A minibinder against an archaeal 6-pyruvoyl tetrahydropterin synthase family protein

A tryptophan is the lone aromatic residue in a site otherwise rich in charged and aliphatic side chains. It belongs to the target, a 6-pyruvoyl tetrahydropterin synthase family protein from a Thermoplasmata archaeon, and the binder has 83 residues. All structures and outcomes here are a computer model's predictions, and none comes from the bench.

Target sequence: MELRVDGWSVGARFSVSHFIPFHNKCGRLHGHTYAVGCVFKGDVSPEDDMVIDFISVKEVLRELCDELDHHVLVPTENANSTVDVDGDEVRVETHGKRYVFPREDVKLLPISATTAERLAEWFIDQMLDRIELPAGITRVELGIEEGQGQGAWTIRDFS

Starting binder: GVRKPGIAILDGKEYKAYYWQDPNGEITSLSIWYLDPNTYDFVSASLKLKDDVLYDKKGNALYEVEVEEEDDETLFYLYPINQ

The predicted pose of the binder on its target:
Amino acid sequence: MELRVDGWSVGARFSVSHFIPFHNKCGRLHGHTYAVGCVFKGDVSPEDDMVIDFISVKEVLRELCDELDHHVLVPTENANSTVDVDGDEVRVETHGKRYVFPREDVKLLPISATTAERLAEWFIDQMLDRIELPAGITRVELGIEEGQGQGAWTIRDFS
Amino acid sequence: GVRKPGIAILDGKEYKAYYWQDPNGEITSLSIWYLDPNTYDFVSASLKLKDDVLYDKKGNALYEVEVEEEDDETLFYLYPINQ
Repeated sequence: MELRVDGWSVGARFSVSHFIPFHNKCGRLHGHTYAVGCVFKGDVSPEDDMVIDFISVKEVLRELCDELDHHVLVPTENANSTVDVDGDEVRVETHGKRYVFPREDVKLLPISATTAERLAEWFIDQMLDRIELPAGITRVELGIEEGQGQGAWTIRDFS
Repeated sequence: GVRKPGIAILDGKEYKAYYWQDPNGEITSLSIWYLDPNTYDFVSASLKLKDDVLYDKKGNALYEVEVEEEDDETLFYLYPINQ
């Protein structure tokens, strides 16, 4: 049995600015709207007749989306980048470019790049940290989609 | 189980929290949100609740808890076990 959440349909979306330093086109500061989908695979619990509570999952996804929404996403774990938080500013030096942002406009992420793949890995771990995963769940999948049917999906397996 | 909003109280300060409640009404876990005012980062601590004690993922007992339910709010008063 599986429970599916389509991020576009449930409004689990966020609009951000970011850059991907080693990419020609995506290396410039630019905007995206992403949607977050997920799938829970496992048994229906005999205690509540659910795989997992759909409303609870939807709420967690929206909360995580709201934390990112309307921010500049800045990866802190790129070996070719320097990120310095100084007072009310975040300074980024990366691949011959320099950015200075107001601190309040920035969301620092402990990832190497803000690619859909790295965002998906971060997002699934954040979601799983906020939910009590039912014992019958064997797999969780999460996708960061840039357009409908276009995104990166990651997986966590459980025994 | 289902996730519900709550308020954690530690050292006289209120923190946004969420808890999970099973069909029998038993609260099984508590997630406490910390907002770092300098980095504006979300920091959460997901703790298991058993016999009025909150445990980390390693099984260390961190807090004794008193739970109060008021109309639409659930309050979690946290008392550190080892200071």

At the start, the binder's R3, Y18 and W33 gather around the target's E63. Its W20, T28 and S29 meet the target's E132, while S44, S46 and K57 approach the target's D129. Each mutant is made from the working design, the best so far, and compared with it. Mutations are always in the binder, and their contact partners in the target.

W20Y/P23Y is predicted to bind worse. In the starting design, W20 rests against the target's S56, I131 and E132, and P23 against E47 and D48. The mutant cannot be placed reliably, so neither tyrosine can be singled out.

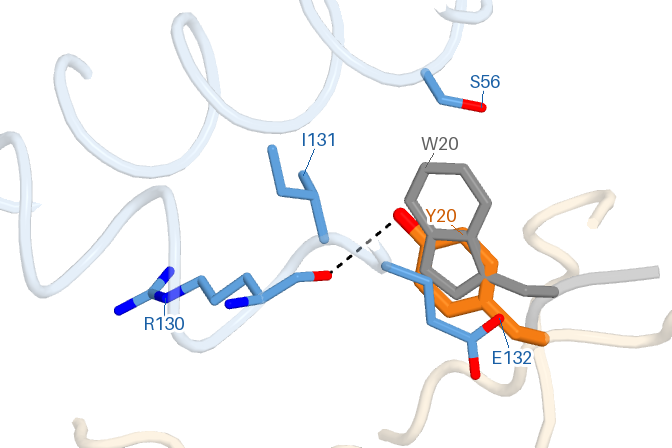
W20Y beside the target's S56, R130, I131 and E132, with the old side chain gray, the new one orange and target residues blue. Dashes in these pictures mark polar contacts in a single prediction; a bond that most other predictions lack is treated as absent in the text.

P23Y alone is also inferior by the score, and its position is uncertain. Proline restrains a loop, so replacing it may loosen the approach to the target's E47 and D48 in this background.

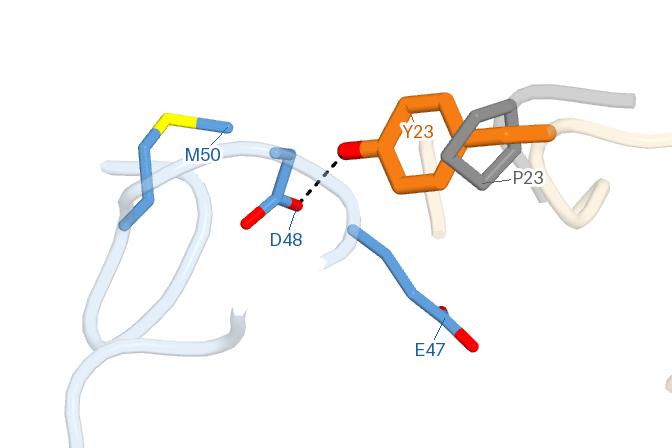
P23Y near the target's E47, D48 and M50.

D41L/S46V is predicted to boost binding and becomes the working design. D41 only grazes the target's K107 and L108, whereas L41 lies against K107 and W122. V46 gives up serine's hydrogen bond to the D129 backbone and settles against R130, I131 and E132. Both mutations plausibly bury more nonpolar surface, though their shares cannot be separated.

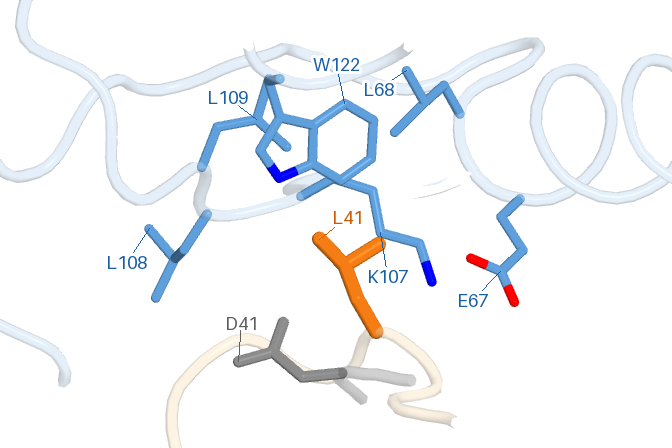
D41L among the target's E67, L68, K107, L108, L109 and W122.

R3Y/T39E is expected to be a much weaker binder. In the working design, R3 lies along the target's S56 and V60 and forms salt bridges with E59 and E63, while T39 hardly reaches R103 and L108. No dependable arrangement emerges, and the arginine has more to lose.

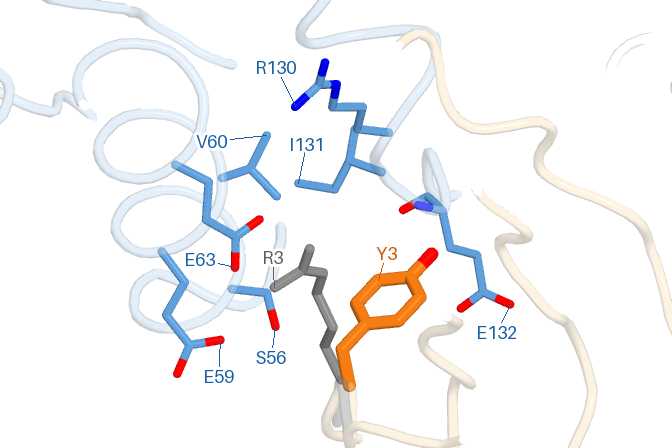
R3Y, laid onto the earlier design's pose, with the target's S56, E59, V60, E63, R130, I131 and E132.

R3M is predicted to bind far worse, again without a trustworthy placement. Methionine is long and flexible like arginine but cannot pair with the target's E59 and E63. It probably removes a polar anchor and supplies no other.

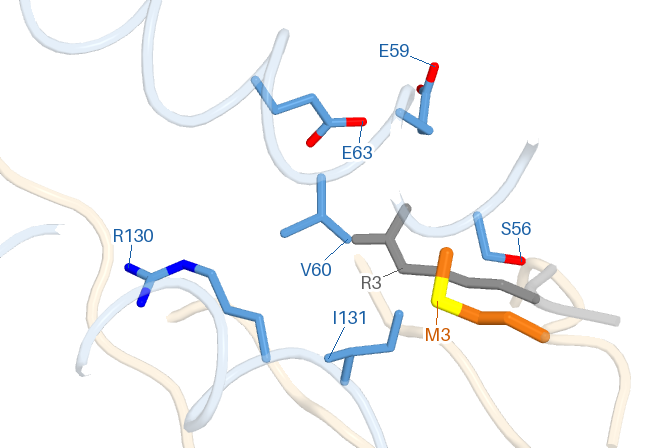
R3M with the target's S56, E59, V60, E63, R130 and I131.

L41Y/K57R is predicted to diminish binding. L41 fits against the target's K107 and W122, while K57 only brushes L128 and D129. Tyrosine may be too bulky for the leucine's place, but the mutant's docking is too uncertain to tell.

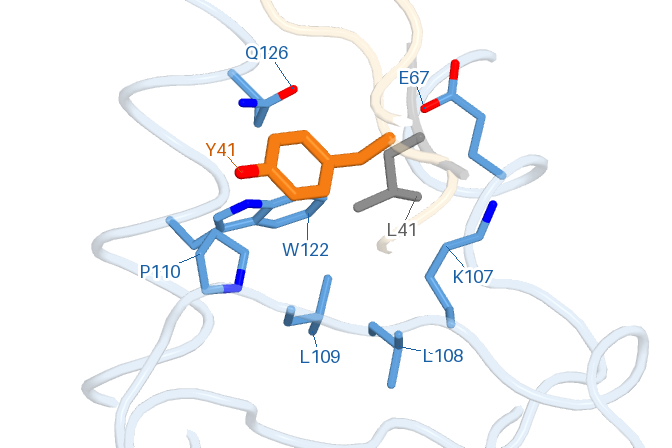
L41Y with the target's E67, K107, L108, L109, P110, W122 and Q126.

Y18K/W33S scores about level with the working design and is not kept. K18 turns tyrosine's hydrogen bond with the target's E63 into a salt bridge, while S33 loses tryptophan's contact with E63 and R130. The binder's P37, T39 and Y40 gain contacts elsewhere, so gains and losses may cancel.

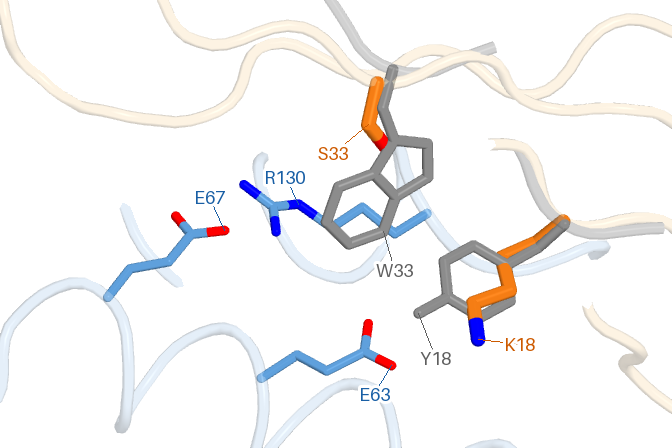
W33S and Y18K near the target's E63, E67 and R130.

W20F/T39Y is expected to be a stronger binder, and both mutations are carried forward. F20 stays against the target's I131 and E132 but leaves R130. Where T39 scarcely reaches the target, Y39 hydrogen-bonds to T76 and lies against T76, L108, L109 and P110. A ring with a polar tip suits this mostly nonpolar patch and is the likelier contributor, although it is not tested alone.

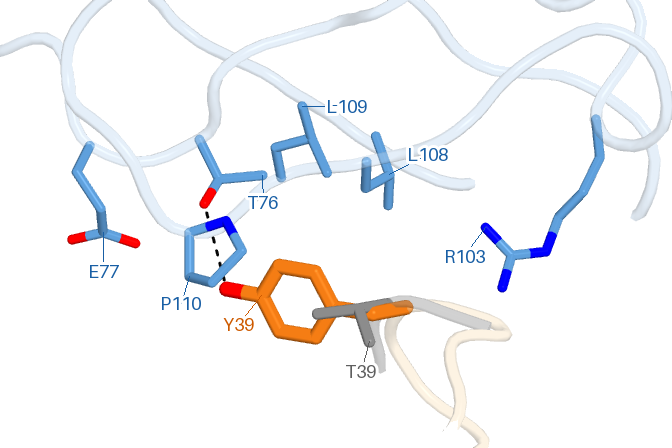
T39Y with the target's T76, E77, R103, L108, L109 and P110.

Y40E is superior by the score and joins the working design. Glutamate keeps tyrosine's backbone hydrogen bond to the target's K107, and it also lies against R103 and forms a salt bridge with it. Charge pairing is the likely benefit, even though the binder's L41 slips away from the target's W122.

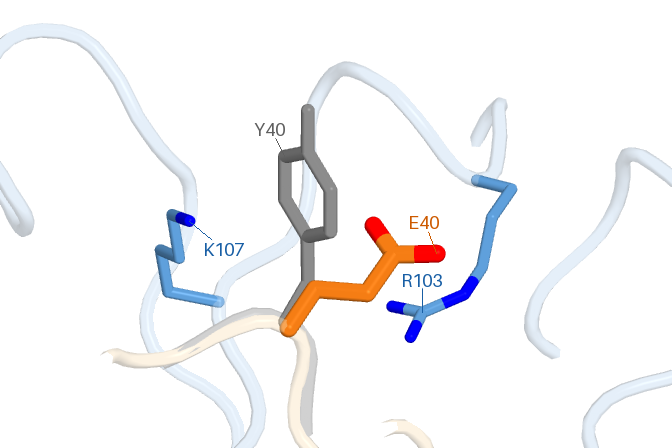
Y40E beside the target's R103 and K107.

S29H/E40W is predicted to bind worse. W40 still touches the target's R103 and keeps the backbone bond to K107, but the salt bridge is gone. H29 touches E132 without serine's hydrogen bond, and the binder's T28 loses its own bond to E132. Mere contact seems a poor substitute for these polar links.

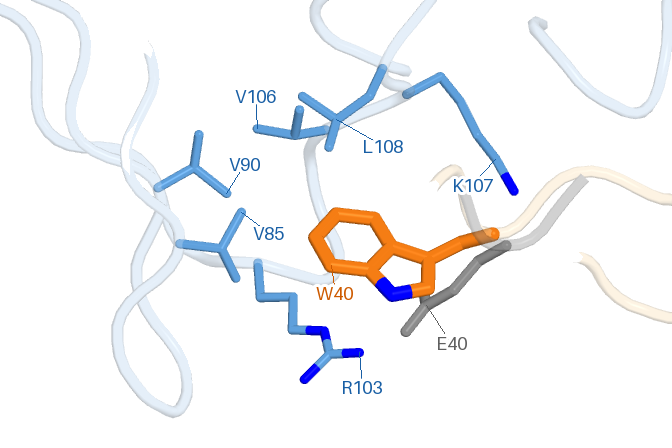
E40W with the target's V85, V90, R103, V106, K107 and L108.

R3E/S44P is predicted to diminish binding sharply, and no reliable complex results. E3 would set a negative charge where arginine pairs with the target's E59 and E63. Proline lacks the hydroxyl that S44 offers the D129 backbone. Either mutation could be costly.

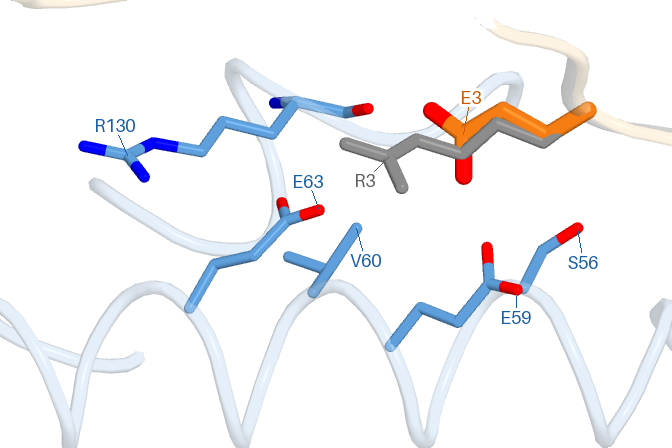
R3E, laid onto the earlier design's pose, with the target's S56, E59, V60, E63 and R130.

R3S/Y18F is far inferior by the score. R3 and Y18 both bond to the target's E63, and this pair removes the arginine's charge and the tyrosine's hydroxyl together. That double loss may be why the model finds no convincing fit.

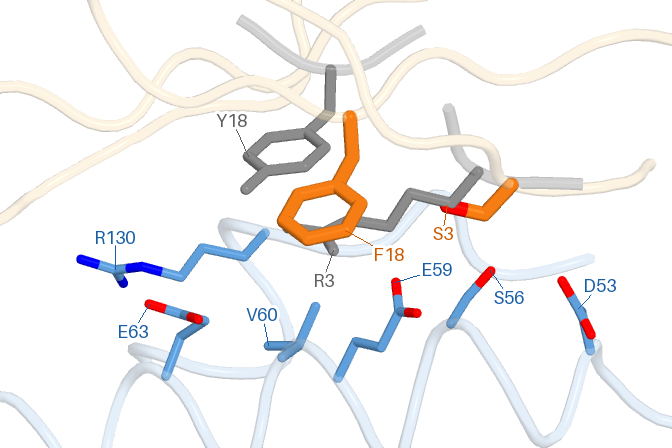
R3S and Y18F with the target's D53, S56, E59, V60, E63 and R130.

Y18E/F20E is expected to be a far weaker binder. Y18 hydrogen-bonds to the target's E63, and F20 covers I131 and E132. The mutant's placement is unresolved, but each new glutamate would face an acidic residue, making repulsion a reasonable inference.

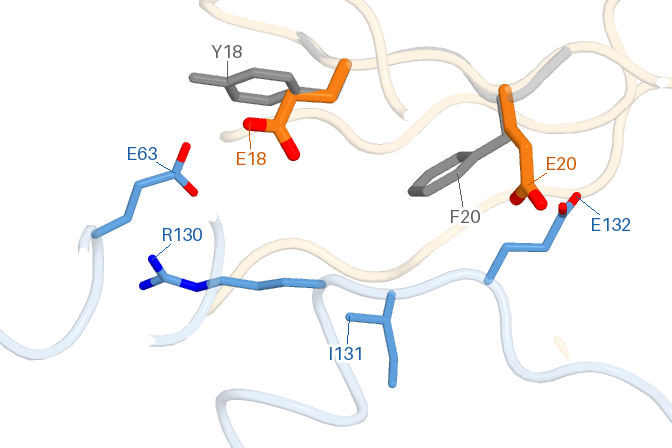
F20E and Y18E, laid onto the earlier design's pose, with the target's E63, R130, I131 and E132.

Y39D/E40H is predicted to bind much worse. Neither new residue holds a lasting contact, so the ring's fit from the target's T76 to P110 vanishes along with the links to R103 and K107. The binder's L41 also trades K107 for E67, suggesting that this whole stretch shifts.

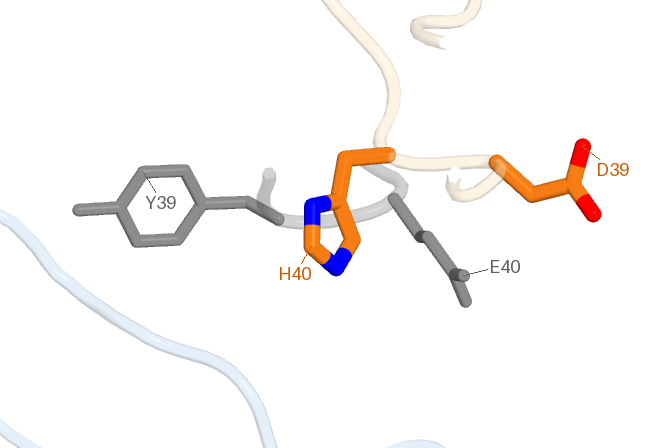
Y39D and E40H, with the old binder laid onto the new pose and no target residue close enough to draw.

E40R/K57L is predicted to diminish binding greatly. R40 loses glutamate's hold on the target's R103, probably repelled by it, and only skims K107. L57 loses the salt bridge that K57 makes with D129 in the working design. Either broken charge pair could contribute.

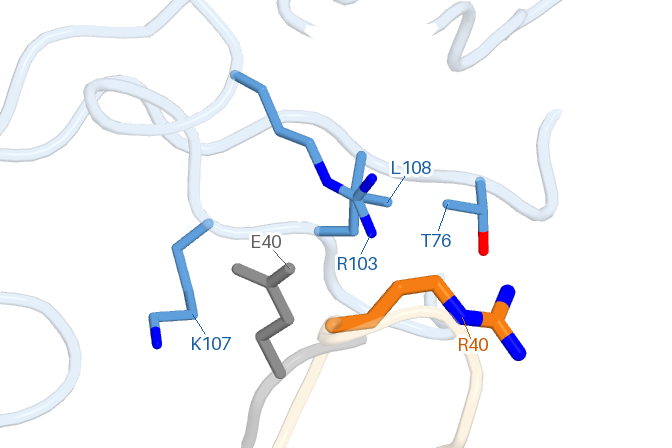
E40R with the target's T76, R103, K107 and L108.

R3N/P23Y is predicted to bind better and is kept. N3 gives up arginine's salt bridges with the target's E59 and E63, but retains the backbone bond to S56, touches I131 and hydrogen-bonds to the E132 backbone. Y23 rests on E47, where proline rests on D48. The binder's G1, V2 and K16 gain contacts with the target's D48, D53 and E63, respectively. Asparagine seems to offer a different polar anchor, but it is not tested alone, and the contacts do not explain why P23Y, unfavorable earlier, is accommodated here.

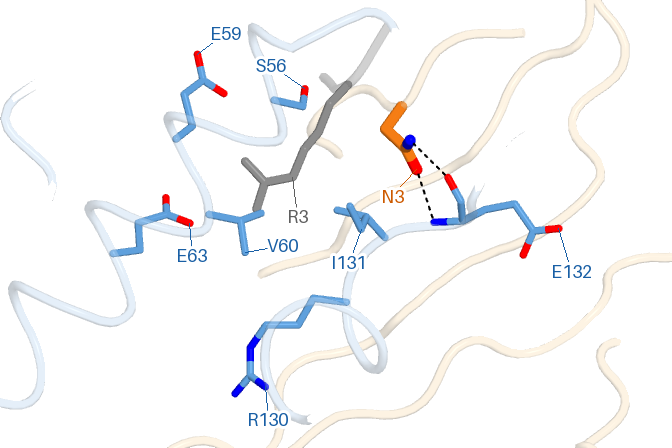
R3N with the target's S56, E59, V60, E63, R130, I131 and E132.

The best design overall is therefore R3N/W20F/P23Y/T39Y/Y40E/D41L/S46V. It is predicted to bind far better than the start, and its interface is modelled with confidence.

Final binder: GVNKPGIAILDGKEYKAYYFQDYNGEITSLSIWYLDPNYELFVSAVLKLKDDVLYDKKGNALYEVEVEEEDDETLFYLYPINQ

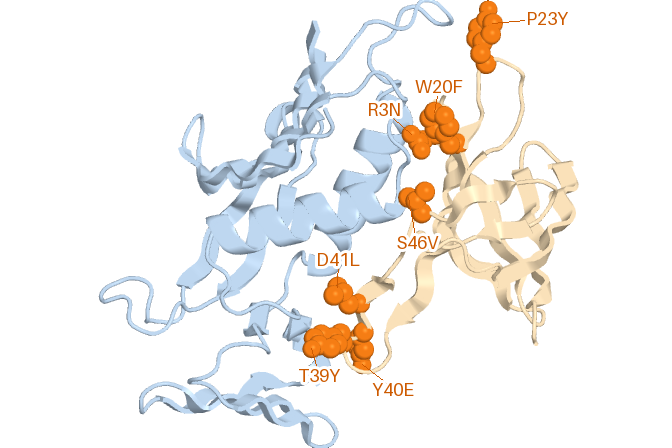
The whole final complex, with the target pale blue, the binder pale orange and side chains that differ from the start as orange spheres.

The predictions favor a binder with tyrosine at 39 against the target's T76 and L108 to P110, glutamate at 40 opposite R103, and leucine at 41 beside K107 and W122. Of these, only the glutamate's benefit is isolated. Along the target's D129 to E132, they favor valine at 46, phenylalanine at 20 and hydrogen bonds to the target's backbone. The target's E63 suits a hydrogen-bond donor or positive charge at 18, and position 3 does best with arginine or, alongside Y23, asparagine.

The predictions disfavor methionine at 3 and, within paired mutations, acids at 3, 18 and 20, a positive charge facing the target's R103, and loss of the ring at 39 together with the acid at 40.